# Editing a minibinder against a bacterial NIPSNAP family protein

The starting design was an 88-residue helical minibinder, modelled against a bacterial NIPSNAP family containing protein.

Target sequence: MRVVEILLYTLKTGTGGEFHKLMQEISVPLQRSVGMDVVAFGNSLHDPDAYYLIRSYDNVDHLSSSQDAFYKSDAWRNGPRAEIIERIGTRLKSVVSLTSDAIEELRRAGM

Starting design: SKKEKYEKKAKETKKIIKENIKEFKEAKKGFKKKDPEKAKNIQLEIEVLEEALKQVSPKSMSTPLGAVILVKIIIASYWIQQLKKALN

Here is the predicted structure of the unmutated complex.
Amino acid sequence: MRVVEILLYTLKTGTGGEFHKLMQEISVPLQRSVGMDVVAFGNSLHDPDAYYLIRSYDNVDHLSSSQDAFYKSDAWRNGPRAEIIERIGTRLKSVVSLTSDAIEELRRAGM
Amino acid sequence: SKKEKYEKKAKETKKIIKENIKEFKEAKKGFKKKDPEKAKNIQLEIEVLEEALKQVSPKSMSTPLGAVILVKIIIASYWIQQLKKALN
């Protein structure tokens, strides 16, 4: 069993396209460069300003330590942080347990 | 038993999907005049859930597909909540 973090953002109206570009080109590559497993991300079907980000971790402690290290890093704080944060209105975080096979199916199928 | 577990899980999952579809249909109706493009896009979410409903079975709930379906309904429930807030 692994841990899967589901993040759901309501973005500032009209910013979904630019937010996705920042995620695709800067933030997700940065997260992956430090070993974070970004499973799926993108704009929702009903609204480009309704955004999802799904990440996986070995366990809850790995989730905590990985997030602490990444969000305190100079690469994040001096890089995309300001542009990302300014577009986020509300945020939901849900953490669930999934098998590796389920995570790979989610990665393959997408949202 | 293992059979009873997945029969119960499939029944429960179908119930949640049906409720999500109902709530998206209510939101679609609410946006039809105010934001017709959003109403049209909500229909896409309904169609995805209707297909997922067809895929739910005791068998599928015991596989990785079942886990993916459960993640999707968690996400749908949250967006329904947000759509309801936007209508008020």
């Amino acid at each position: 069993m692994r841990v899967v973090e589901i993040l759901l953002y309501t973005l500032k109206t009209g910013t979904g396209g630019e937010f996705h570009k920042l995620m695709q080109e800067i933030s997700v590559p940065l997260q992956r460069s430090v070993g974070m497993d970004v499973v799926a991300f993108g704009n929702s079907l009903h609204d480009p300003d309704a955004y999802y980000l799904i990440r996986s971790y070995d366990n809850v402690d790995h989730l905590s330590s990985s997030q602490d290290a990444f969000y305190k890093s100079d690469a994040w704080r001096n890089g995309p942080r300001a542009e990302i944060i300014e577009r986020i209105g509300t945020r939901l975080k849900s953490v669930v347990s999934l098998t590796s096979d389920a995570i790979e199916e989610l990665r393959r199928a997408g949202m | 038993s293992k059979k009873e577990k997945y029969e119960k899980k499939a029944k429960e999952t179908k119930k949640i999907i049906k409720e999500n579809i109902k709530e998206f249909k209510e939101a679609k109706k609410g946006f039809k005049k105010k934001d017709p493009e959003k109403a049209k896009n909500i229909q896409l979410e309904i169609e995805v859930l209707e297909e997922a409903l067809k895929q739910v079975s005791p068998k599928s709930m015991s596989t990785p597909l079942g886990a993916v379906i459960l993640v999707k309904i968690i996400i749908a429930s949250y967006w329904i909540q947000q759509l309801k807030k936007a209508l008020n």

All structures and outcomes were computational predictions, with nothing measured at the bench. Residues belong to the binder unless marked as the target's.

Helix 4 crossed the target's strands, with I75, Y78 and W79 gathered around target L8, and W79 hydrogen-bonded to target S44. P64 and V68 rested on a target helix. From helix 2, N41, L44 and E45 met the target loop at L45 and H46, while K38 formed a salt bridge with target D47. Each step edited the baseline, the best design so far.

## Step 1: L44Y+L83F

The predicted effect of L44Y+L83F on binding was strongly detrimental. L44 had rested against target L45, and L83 against target H46. Aromatic rings may have crowded this loop, but the variant could not be placed reliably.

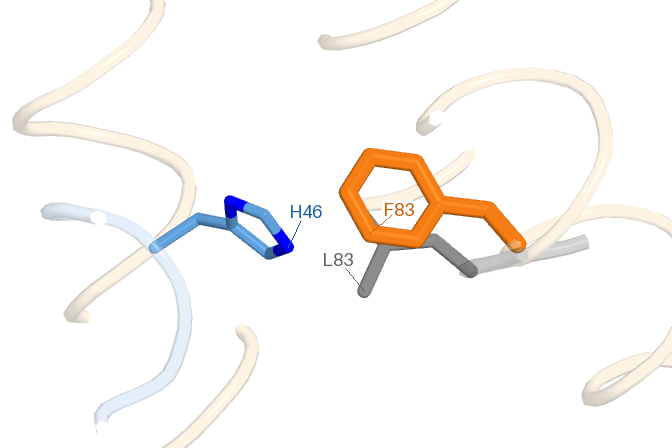
L83F beside target H46, with the old side chain gray, the new one orange and the target's residues blue. Each close-up shows one of several predicted models, with close polar atoms joined by dashes; only those that persist from model to model count as bonds in the text.

## Step 2: E45D+V68L+I74V+Y78L

The E45D+V68L+I74V+Y78L change sharply decreased predicted affinity. It shortened E45, a hydrogen-bond partner of target H46, and removed the ring lying on target L8 and L92. It also enlarged V68 against the target helix and trimmed I74, which had grazed target V96. With no dependable pose, the cause remained open.

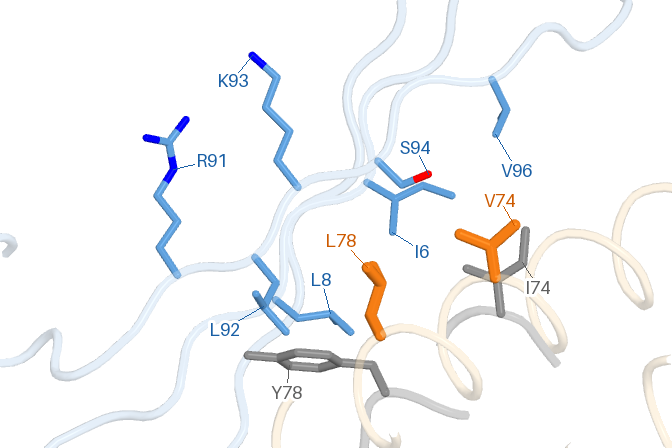
Y78L and I74V near target I6, L8, L92 and V96.

## Step 3: Y78F+W79V

For binding, Y78F+W79V was expected to be far inferior to the baseline. W79 had touched target L8, Y9, H46 and A50. Valine has neither the indole's broad face nor its hydrogen-bond donor, a plausible cost, although the new placement was uncertain.

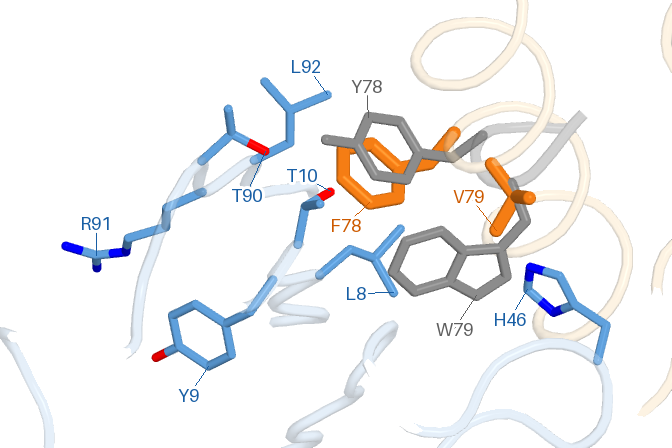
W79V and Y78F near target L8, Y9, H46 and L92.

## Step 4: I17L+K72R

As modelled, I17L+K72R left the design binding more tightly, and it became the baseline. Arginine kept lysine's contact with target M111 and donated a hydrogen bond to the target G110 backbone. That may explain the gain, though position 17, away from the interface in helix 1, could have helped indirectly.

Elsewhere, V71 reached target M111, I74 settled on target I6, and Y78 hydrogen-bonded to target T90. E45 lost its contact with target L45 and its hydrogen bonds to target H46.

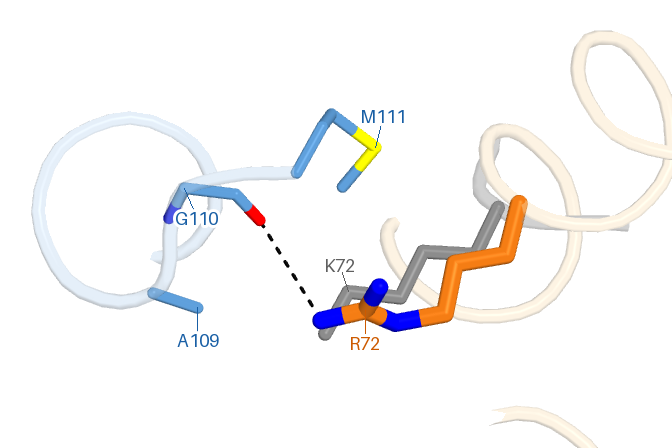
K72R beside target A109, G110 and M111.

## Step 5: N41Y+I74V

Flag on N41Y+I74V: large predicted affinity loss. N41 had lain against target H46, and I74 against target I6. Added bulk at the loop or shorter reach toward the strand could have hurt, but no trustworthy complex emerged.

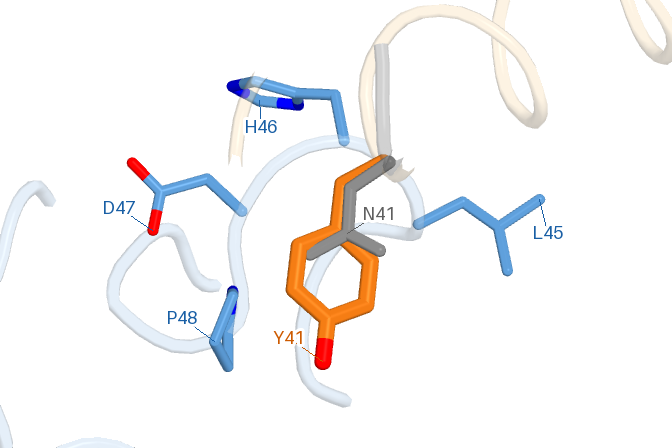
N41Y beside target L45, H46, D47 and P48.

## Step 6: Q55E+Y78H+W79L+A86S

Following Q55E+Y78H+W79L+A86S, computed binding was greatly reduced. Q55 and A86 had made no lasting target contact, so shrinking both aromatics over target L8 seemed the likelier cause. The variant's position was unresolved.

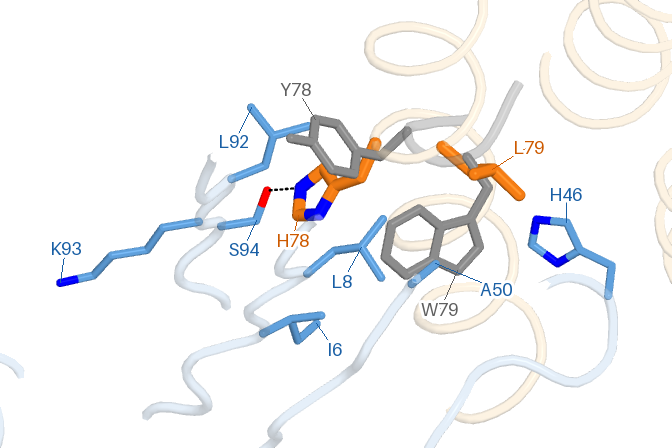
W79L and Y78H near target L8, H46, A50 and L92.

## Step 7: I42Q+W79L

The modelled effect of I42Q+W79L on binding was severely detrimental. I42 had only brushed target H46, whereas W79 had spanned target L8, Y9, H46, A50 and Y51. Leucine probably could not fill that space, though there was no reliable pose to inspect.

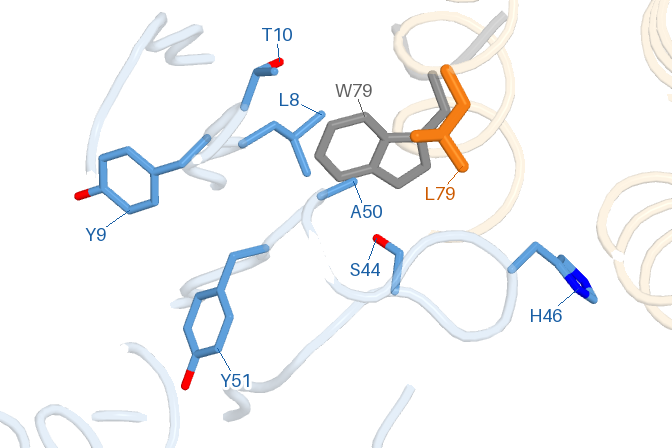
W79L among target L8, Y9, S44, H46, A50 and Y51.

## Step 8: I75W+Y78F

The I75W+Y78F change greatly decreased predicted affinity. Position 75 traded target I6 for target Y52. F78 stayed on the strands but, lacking a hydroxyl, lost the hydrogen bond to target T90. R72 and W79 also lost their hydrogen bonds, suggesting that the bulky W75 displaced its neighbors.

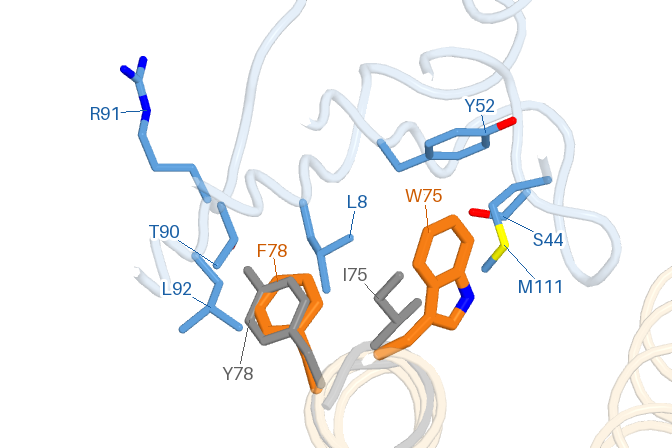
I75W and Y78F near target L8, Y52, T90 and M111.

## Step 9: I75M+S77D

In predicted binding, I75M+S77D was superior to the baseline and replaced it. M75 exchanged target I6 for target Y52 while keeping target L8 and M111. V71 gained contact with target L106, and W79 nestled against target S44. Flexible methionine may have fitted where tryptophan was too bulky, but its effect was not separated from that of D77, which had no stable target partner.

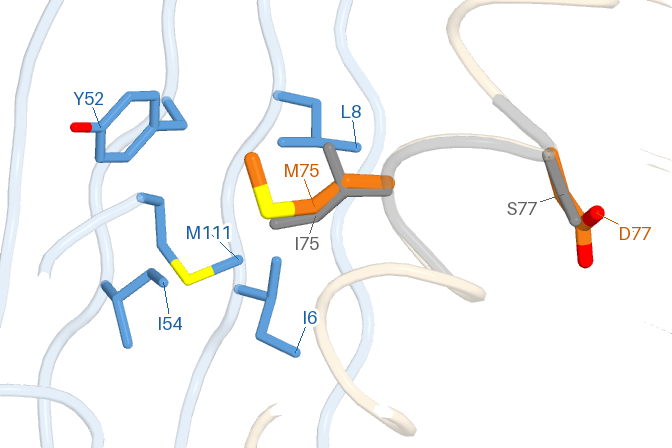
I75M and S77D with target I6, L8, Y52 and M111.

## Step 10: E45H+V71S+I74L+Q82Y

E45H+V71S+I74L+Q82Y was predicted to leave the design binding far less tightly. V71 had covered target I6, L106 and M111, a hydrophobic patch ill suited to serine. E45, I74 and Q82 had touched target H46, I6 and T10, respectively. Without a convincing pose, any of the edits could have been responsible.

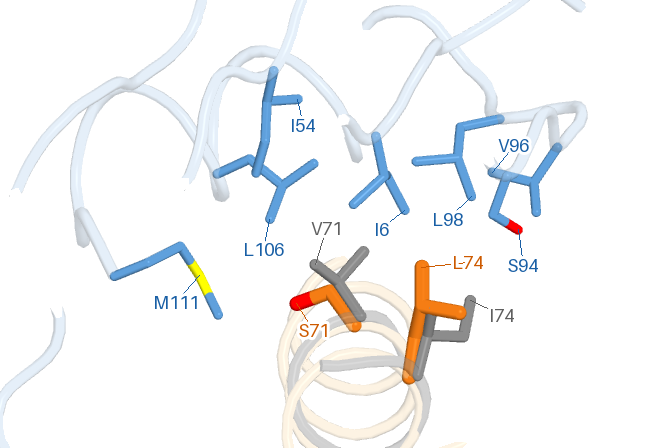
I74L and V71S laid onto the earlier design's pose, near target I6, L106 and M111.

## Step 11: N41S+V68R+R72L+Y78N

Flag on N41S+V68R+R72L+Y78N: steep drop in computed affinity. S41 and L72 kept their predecessors' partners, while R68 shifted from target E105 to target A109. N78 still touched target L8 and L92 but lost the bond to target T90. A small polar amide probably covered those leucines poorly.

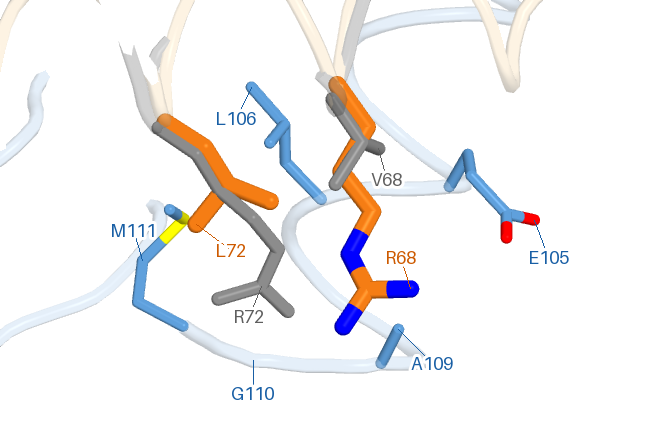
V68R and R72L near target E105, L106, A109 and M111.

## Step 12: W79Q+L83S

Following W79Q+L83S, modelled binding was much reduced. Q79 preserved the hydrogen bond to target S44 but let go of target L8, Y9, A50 and Y51, and S83 scarcely reached target H46. The bond apparently could not compensate for the lost nonpolar surface.

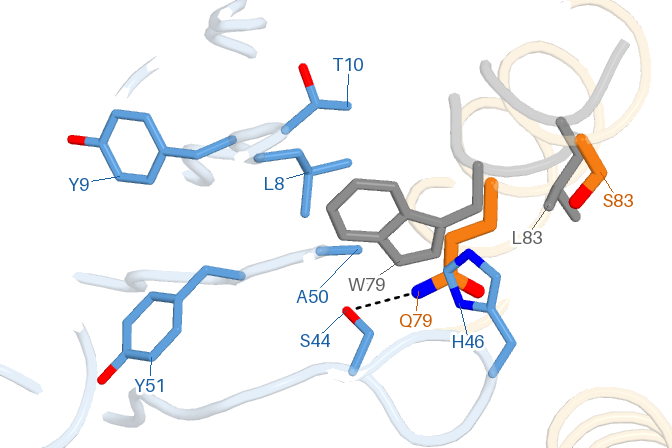
W79Q and L83S near target L8, S44, H46 and Y51.

## Step 13: M75Y+Y78W

The predicted effect of M75Y+Y78W on binding was detrimental, though milder than the earlier losses. Y75 kept methionine's partners and hydrogen-bonded to target S44. However, W78 lost the bond to target T90, and W79 no longer packed against target S44 and Y51, perhaps through crowding.

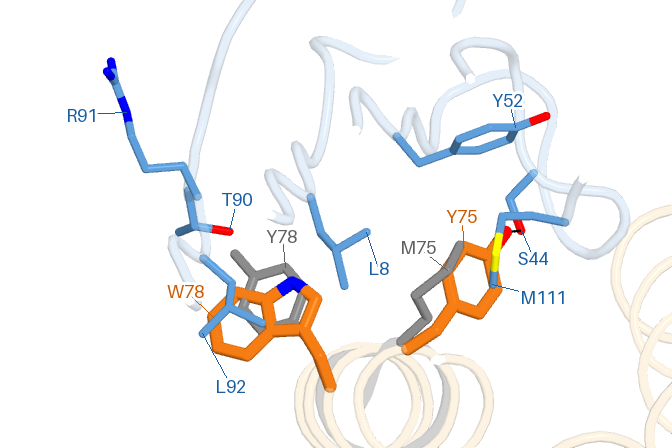
Y78W and M75Y near target L8, S44, Y52 and T90.

## Step 14: M75A+Y78M

The M75A+Y78M change sharply decreased expected affinity. A75 lost target Y52 and only skimmed target L8 and M111, probably leaving a cavity. M78 extended to target K93 and S94 but gave up the bond to target T90.

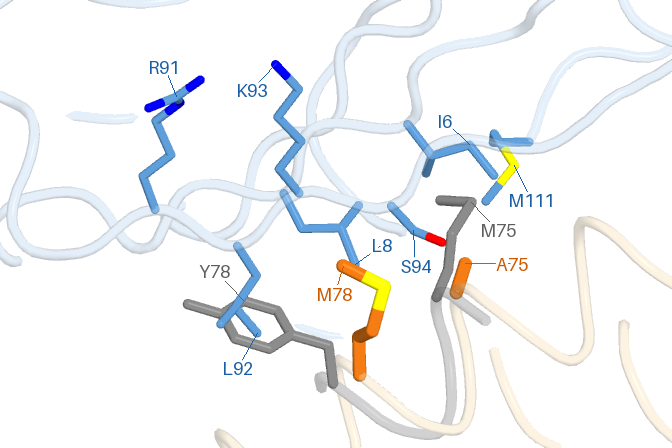
Y78M and M75A near target L8, L92, S94 and M111.

## Step 15: N41M+Y78W

In computed binding, N41M+Y78W was far inferior to the baseline. M41 added target D47 and P48, and W78 added target Y9, T10 and R91. The wider contacts did not explain the loss, although the missing bond to target T90 may have contributed.

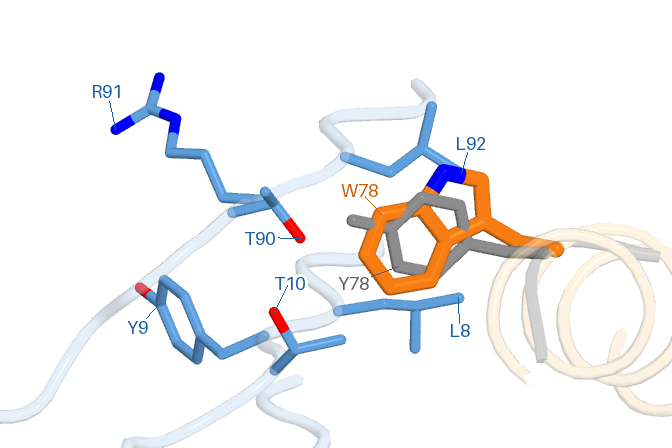
Y78W among target L8, Y9, T10, T90, R91 and L92.

## Step 16: K5L+K40E+L70K+A86E

Following K5L+K40E+L70K+A86E, predicted binding was enhanced, and the edits were kept. Positions 5, 40 and 70 had no persistent target contact before or after. A86 had none either, and E86 brought a negative charge near target D47, normally unfavorable. The contacts did not account for the gain.

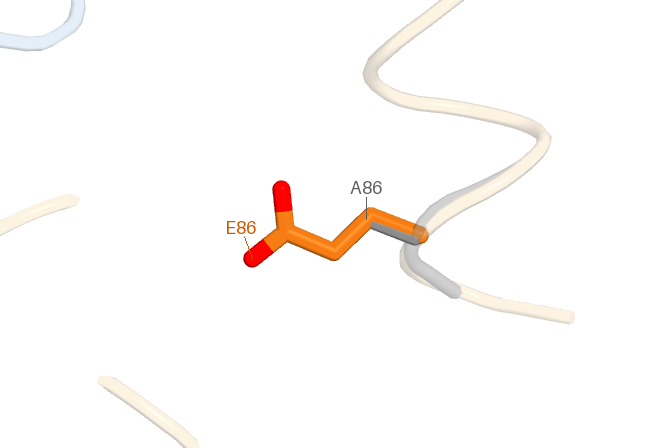
A86E, with no target residue close enough to be drawn.

## The final design

The best design carried I17L+K72R, I75M+S77D and K5L+K40E+L70K+A86E. It was predicted to bind far better than the start, with a confidently modelled interface.

Final sequence: SKKELYEKKAKETKKILKENIKEFKEAKKGFKKKDPEKAENIQLEIEVLEEALKQVSPKSMSTPLGAVIKVRIIMADYWIQQLKKELN

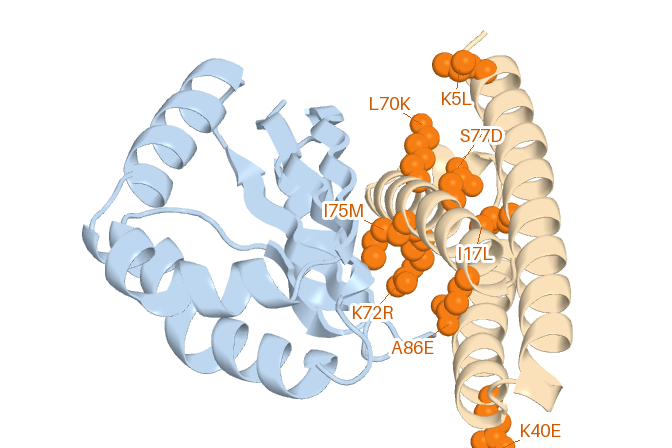
The final complex, with the target pale blue, the binder pale orange and side chains changed from the start as orange spheres.

## What this target wants from a binder

The predictions favored a hydrophobic face on helix 4: V71 and I74 over target I6, flexible M75 between target L8, Y52 and M111, and broad W79 spanning strand and loop. Position 78 appeared to suit tyrosine, whose ring covered target L8 and L92 while its hydroxyl could reach target T90. At the edges, the favored design set P64 and V68 on the target helix, R72 by the target G110 backbone, K38 opposite target D47, and N41, E45 and L83 around target H46.

The predictions argued against replacing Y78 or W79, making position 75 tiny or aromatic, putting small polar residues on hydrophobic patches, and adding bulk beside target H46. Because edits always came in groups, each preference remained an inference.